# Mutating a minibinder against a Bacillus site-specific integrase

The target is a site-specific integrase from Bacillus.

Target sequence: MEFINSDDIPLFLRVAYEYGYMYYIFFKTLLNTGMRKGEAAALQWSDIDLKNKTISISKTLDFKAASKDELFGDPKTYTSRRIITIDQRLVNELHELRKRQNEDKLQLNEIYHHDLNIVFTRKDGSHLPKSSLFNAFLRILNKAGLEKLPIPPFVTHMLFYSLSQVHQ

Starting binder: MSEFVKMIEKGVKSYIKEYIGNDPKKYKKFLIEFGEWVQEMLPDWLDKEEKEEIAEFMEKLLKTYKKLGGDDEEVEKEYKRRIKKLAQ

Predicted starting complex, target first:
Amino acid sequence: MEFINSDDIPLFLRVAYEYGYMYYIFFKTLLNTGMRKGEAAALQWSDIDLKNKTISISKTLDFKAASKDELFGDPKTYTSRRIITIDQRLVNELHELRKRQNEDKLQLNEIYHHDLNIVFTRKDGSHLPKSSLFNAFLRILNKAGLEKLPIPPFVTHMLFYSLSQVHQ
Amino acid sequence: MSEFVKMIEKGVKSYIKEYIGNDPKKYKKFLIEFGEWVQEMLPDWLDKEEKEEIAEFMEKLLKTYKKLGGDDEEVEKEYKRRIKKLAQ
């Protein structure tokens, strides 16, 4: 997230929180840990040790995967494998995210994608599309007033067009 | 083509249809804005294949501009430079 100066991070995260809790935690995780978007999008709950406050980074998400079998890269061959420590505040916030997911699992039952066990998901437990992450990022930047460029009219149109296609 | 690139292309095509039509002056302003936005906002979000897909889309837009009578050589030169930088 090289668009955000360190002084602007609190404002970005405050606006992200208002936008959506899952997106808030996703971007907070990126900003606090420096992991790549694909690494964060690939996190499964088995990669997080909330008791010992660690995240195991061993794979990235293939946003273009045709099937669940191709969604993650092979952990054994991932050259940037590492374990990071997170602070207690992020631990507490991940606990809250998990609680909200458990509510979604109960509400959606068999529609929910239980088998993926992904940390950052759509409401139904499936992985986030890159378009959803990008659109959230742009909307949060715009609302926070943090864009480096004035938002062009075609970008505003593109964001509204994308939203209207999802609801049809 | 990736769903991310599809989203960008569809949104841009919709914008061109609704607000630019066949007006080469509006199209030129759009190429300047889109070229700059792609360069500043997209590279961290695109993998290598997606960079090639966006570069190809950008080339198609330039061809349309020229077919509509667009003739600003400095705009074309800068836009092509941005395509090359993206596709590196």

All structures and outcomes here are computed predictions, and none has been tested experimentally.

## Mutant 1

For Y to I at position 15 and E to M at position 50, predicted binding is far lower than for the starting binder, which remains our reference. Binder Y15 lies against target P153, F154 and H157, while binder E50 forms a salt bridge with target K130. The mutant cannot be placed reliably, so losing the ring, the charge or both is only a plausible explanation.

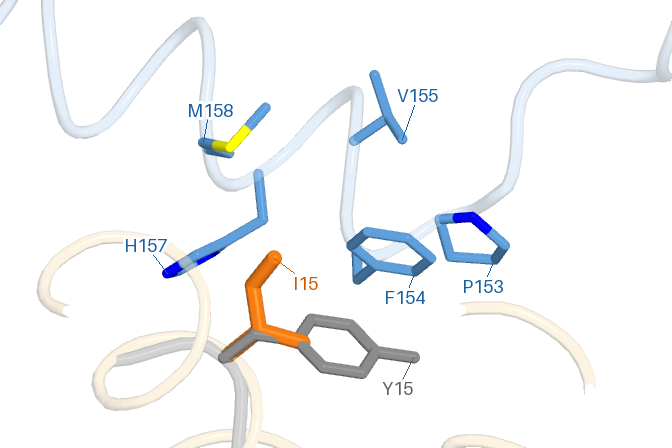
Y to I at position 15, overlaid on the earlier pose, with the old side chain gray, the new one orange and target residues, including P153, F154 and H157, blue. These views use one predicted model apiece and draw its polar contacts as dashes; the text goes by what most predictions agree on, which may be fewer bonds.

## Mutant 2

Here K to E at position 25 and L to S at position 61 raise predicted binding, and this mutant becomes the reference. Neither position contacts the target consistently, before or after. Binder M7 gains packing against target M158, but the contacts don't explain how either mutation would help.

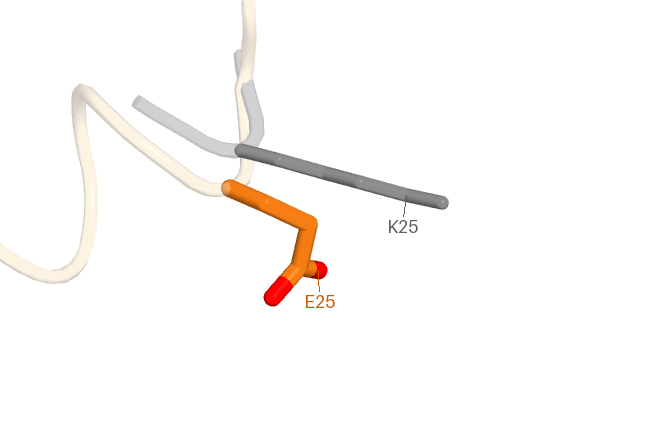
K to E at position 25, with no target residue near enough to show.

## Mutant 3

The mutant with W to F at position 37, Q to E at position 39 and E to R at position 40 is predicted to bind far less tightly than the reference. The smaller ring at 37 keeps target F134, F154 and V155 but gives up P152 and M158. Binder R40 reaches target L149, and position 39 has no stable contact either way. With three mutations together, the drop can't be pinned on the smaller ring.

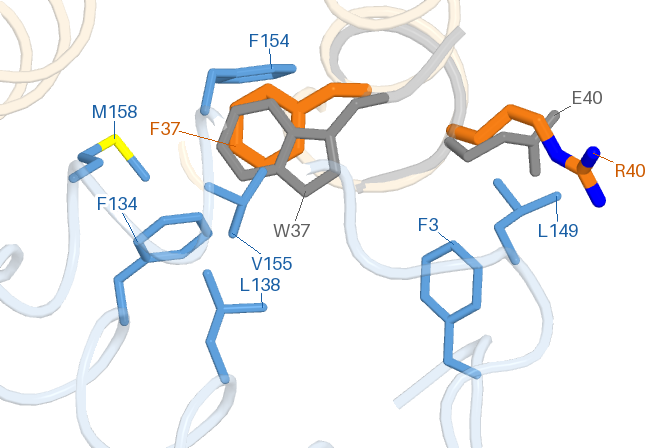
W to F at position 37 and E to R at position 40, near target F134, L149, F154 and V155.

## Mutant 4

For I to E at position 8 and M to L at position 41, modelled binding is much lower. Binder I8 rests on target M158, and its replacement sits against both F134 and M158, where shielding a carboxylate from water is probably costly. At 41, leucine loses methionine's packing on target F3 and only grazes F137 and L138, which may also contribute.

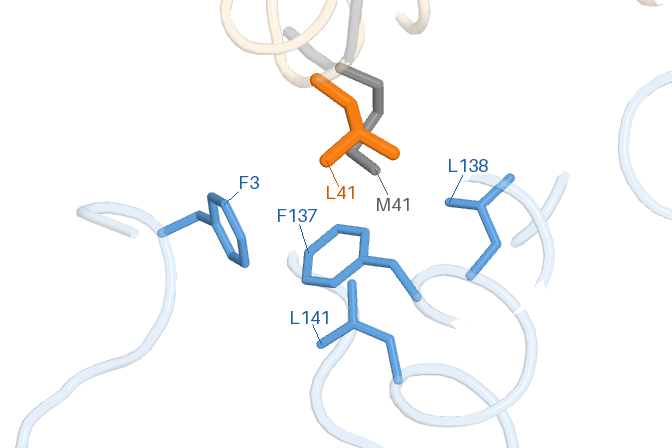
M to L at position 41, beside target F3, F137, L138 and L141.

## Mutant 5

Here M to I at position 41, E to Q at position 52 and Y to F at position 79 lower expected binding. The shorter, branched isoleucine only brushes target F3 and F134, while positions 52 and 79 have no lasting target contact. Elsewhere, binder E3 loses its hydrogen bonds to target S131, and binder M7 leaves target M158. No single cause is isolated.

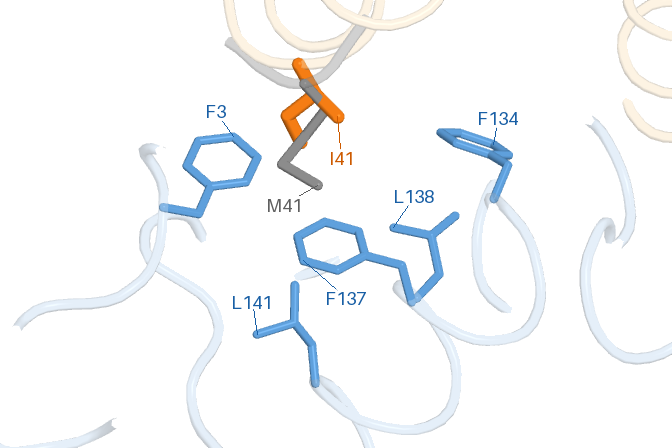
M to I at position 41, near target F3, F134 and F137.

## Mutant 6

With G to I at position 11, E to A at position 33 and L to W at position 46, the binder is predicted to hold the target far less tightly. In the reference, binder G11 skims target H157, M158 and Y161, binder L46 skims target K130, and binder E33 lies on target P152 and F154. Added bulk at 11 or 46 could crowd the interface, and alanine could remove packing, but there is no trustworthy pose to check.

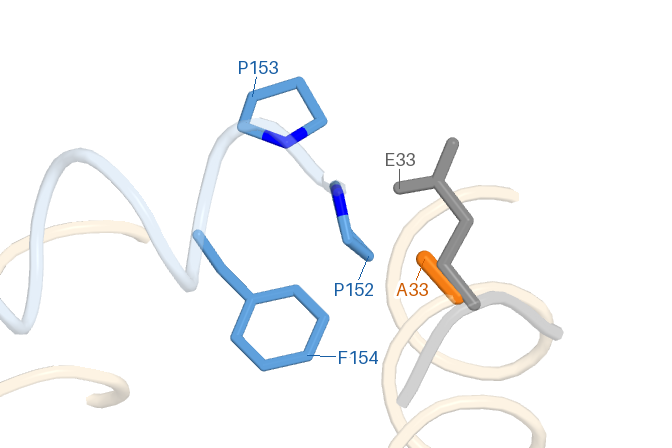
E to A at position 33, overlaid on the earlier pose beside target P152, P153 and F154.

## Mutant 7

For E to M at position 36 and W to Y at position 45, computed binding is lower. Position 36 loses its contact with target L149. Tyrosine at 45 keeps most of tryptophan's partners, including the backbone hydrogen bond to target K130, but no longer reaches L133. The larger indole may fill this site better, though binder E3 and M7 also lose contacts.

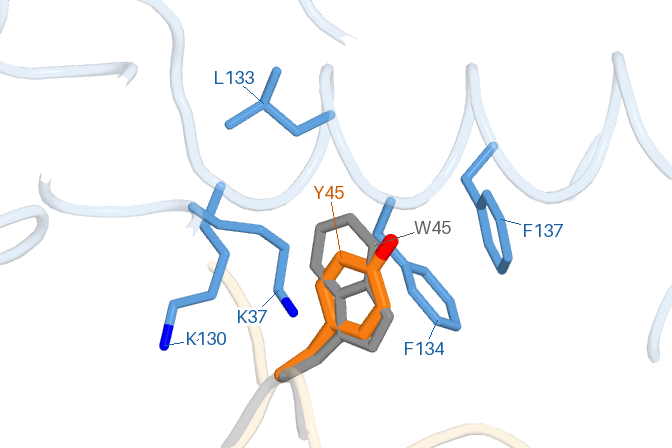
W to Y at position 45, among target K37, K130, L133, F134 and F137.

## Mutant 8

Here Y to H at position 19, E to D at position 33 and E to L at position 40 keep predicted binding about steady, and the reference stays. Histidine makes lighter contact with target H157 than tyrosine does, aspartate still meets target P152 and F154, and leucine adds packing on target L149. Small gains and losses may cancel, or each may matter little.

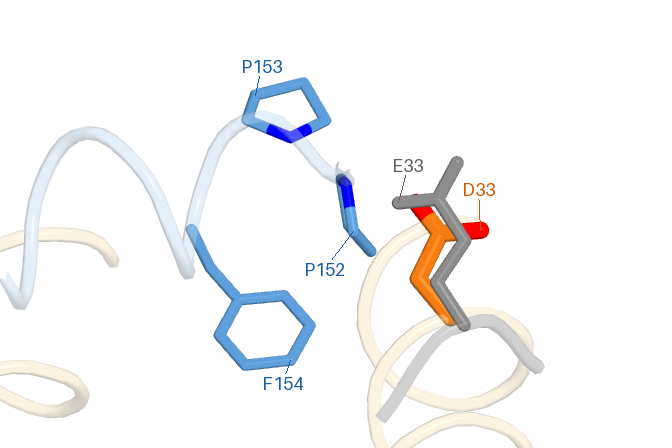
E to D at position 33, beside target P152, P153 and F154.

## Mutant 9

The mutant carrying E to L at position 36 and E to W at position 50 is expected to bind much more weakly than the reference. Leucine preserves the contact with target L149. Tryptophan lies against target F63, K64 and K130, but the salt bridge to K130 is gone, as is the one between binder D47 and target K64. These lysines seem to prefer acidic partners to extra bulk.

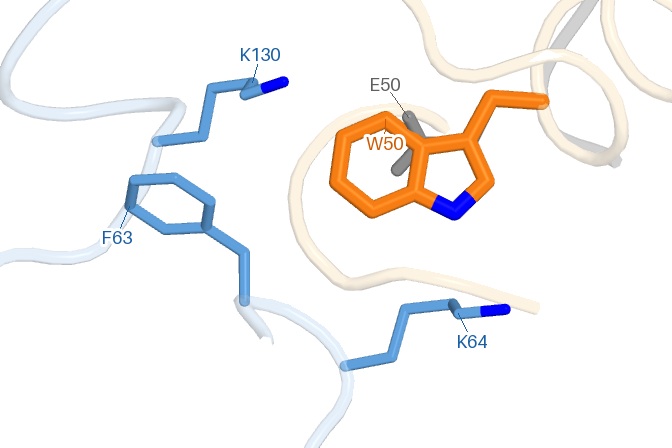
E to W at position 50, near target F63, K64 and K130.

## Mutant 10

For F to W at position 34 and L to V at position 42, predicted binding is lower. Either ring at 34 meets target F154, so tryptophan brings no new partner, while the shorter valine hardly reaches target F134. Thinner packing there may contribute. Binder W37 also picks up target L138, and binder E3 loses its hydrogen bonds to target S131.

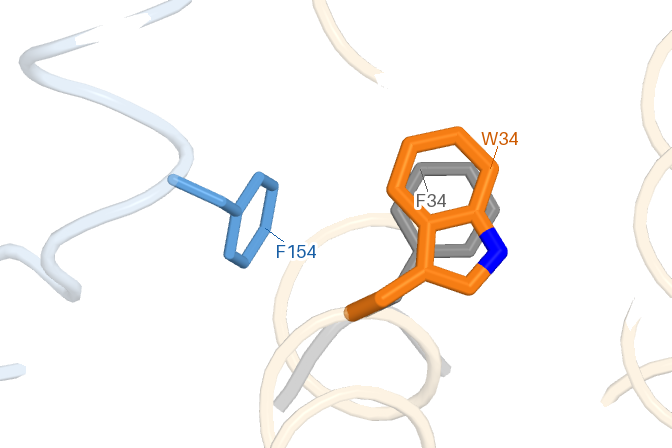
F to W at position 34, beside target F154.

## Mutant 11

Here M to I at position 41 and K to E at position 80 reduce modelled binding. This time isoleucine keeps the packing on target F3, and position 80 makes no stable contact, so the local contacts explain little. As in mutant 5, binder E3 loses its bonds to target S131 and binder M7 leaves target M158, which may reflect a small shift in docking.

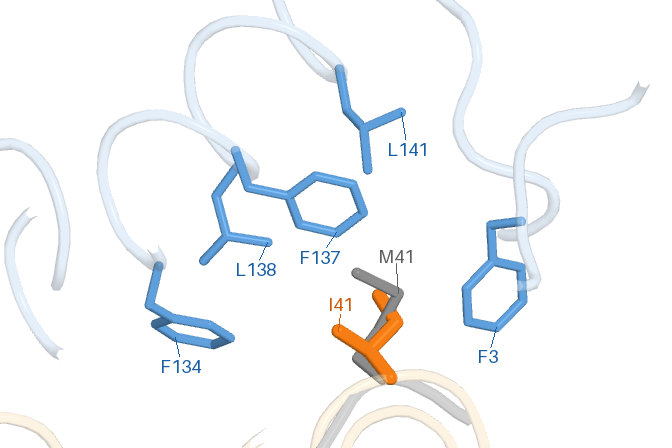
M to I at position 41, with target F3, F134, F137, L138 and L141.

## Mutant 12

With K to D at position 10, M to I at position 41 and S to V at position 61, the binder is predicted to bind less tightly than the reference. Position 10 only grazes target Y161 with either charge, position 41 trades target F3 for F134, and position 61 still has no regular partner. Binder W37 also loses target P152. Any of the three mutations could be responsible.

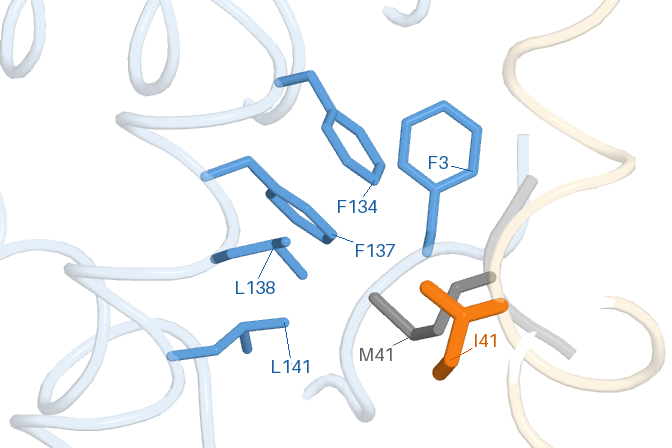
M to I at position 41, near target F3, F134 and L138.

## Mutant 13

For V to I at position 12, W to F at position 37 and E to R at position 40, predicted binding is far higher, making this the new reference. Isoleucine's extra carbon turns a glancing contact with target F154 into real packing. Binder F37 gives up target P152 and M158 but adds L138, and binder R40 hydrogen-bonds to the backbone of target K148. Binder M7 and I8 both gain target F134.

Mutant 3 shares the mutations at 37 and 40, so the difference lies in having I12, keeping Q39, or both. Binder E3 loses its bonds to target S131 here too, suggesting they are dispensable.

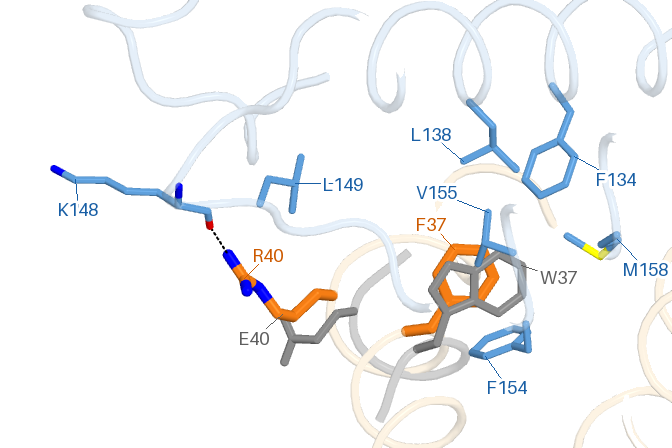
W to F at position 37 and E to R at position 40, near target F134, L138, K148 and F154.

## Mutant 14

Here M to I at position 41 and E to Q at position 52 leave computed binding about level, and neither is kept. In the new reference, binder M41 nestles among target F3, F137, L141 and L149, whereas isoleucine only brushes F137, L138 and L141. The contacts don't explain why that loss is tolerated, but it cautions against blaming isoleucine alone for the earlier drops.

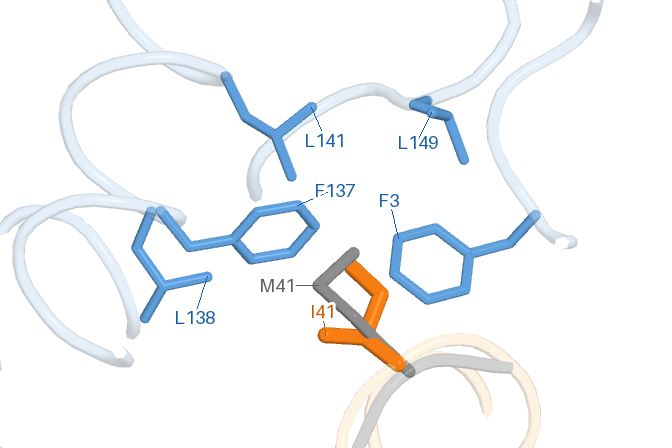
M to I at position 41, among target F3, F137, L138, L141 and L149.

## Mutant 15

The mutant with F to Y at position 4 and F to I at position 30 is predicted to bind far less tightly than the reference. Binder F4 sits against target K130, S131 and F134, and binder F30 against target F154. A buried hydroxyl or a lost ring could disrupt that packing, but the mutant's placement is too uncertain to tell.

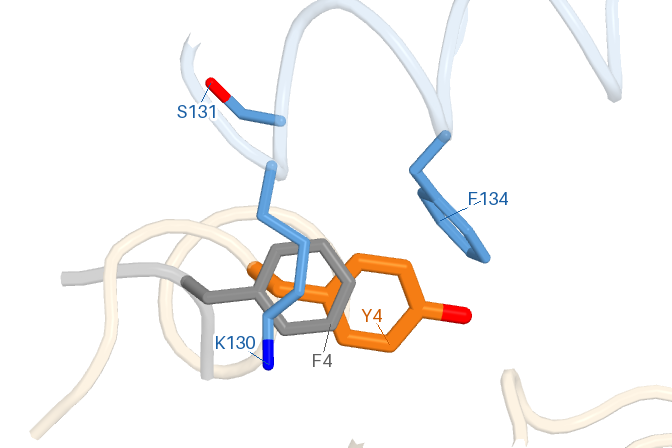
F to Y at position 4, overlaid on the earlier pose beside target K130, S131 and F134.

## Mutant 16

For I to V at position 12, F to S at position 37 and L to M at position 42, expected binding is lower. Valine still reaches target F154. The small, polar serine keeps F154 but loses target F134, L138 and V155, and position 42 switches from F134 to F154. Uncovering the hydrophobic surface around target F134 is a likely cost.

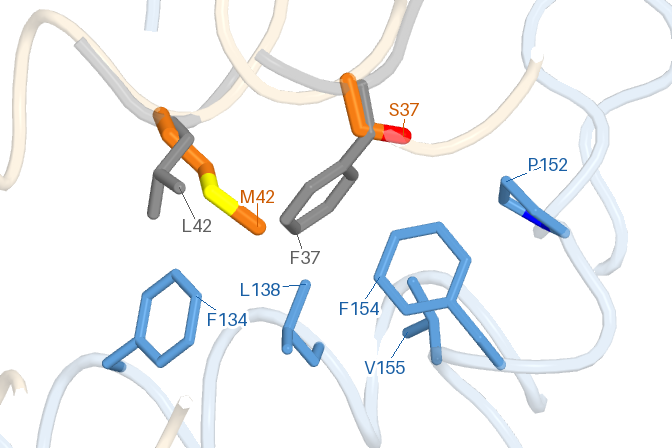
F to S at position 37 and L to M at position 42, near target F134, L138, F154 and V155.

## What this target wants

The best design is mutant 13, with far stronger predicted binding than the start. It carries V to I at position 12, K to E at position 25, W to F at position 37, E to R at position 40 and L to S at position 61.

Final binder: MSEFVKMIEKGIKSYIKEYIGNDPEKYKKFLIEFGEFVQRMLPDWLDKEEKEEIAEFMEKSLKTYKKLGGDDEEVEKEYKRRIKKLAQ

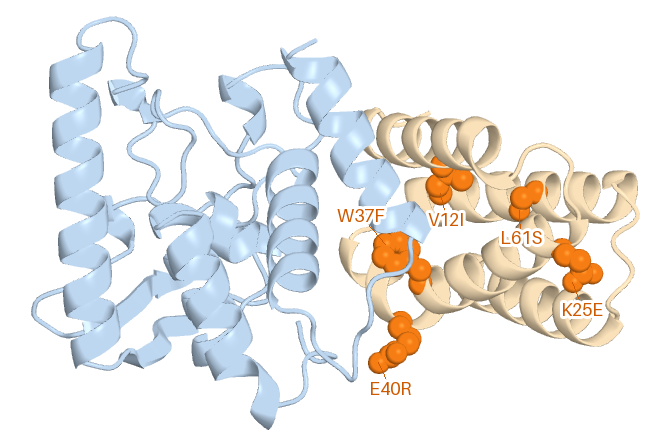
The final complex, with the target pale blue, the binder pale orange and side chains that differ from the start as orange spheres.

The predictions favor hydrophobic cover over target F134 and F154, supplied by the binder's first two helices. Binder F4, M7, I8, L42 and W45 surround the former, binder I12, Y15, F30 and F34 surround the latter, and binder F37 bridges both. F37 and R40 are favored in combination with I12 and Q39, and nothing tried at 41 improves on methionine.

For polar contacts, the predictions favor acidic binder residues at 47, 49 and 50 facing target K64 and K130. They argue against removing the charge at 50, putting a charge at 8, shrinking 37 to serine, or replacing the rings at 4, 15, 30 and 45. Each of those mutations comes with others, so treat these as inferences about the individual positions.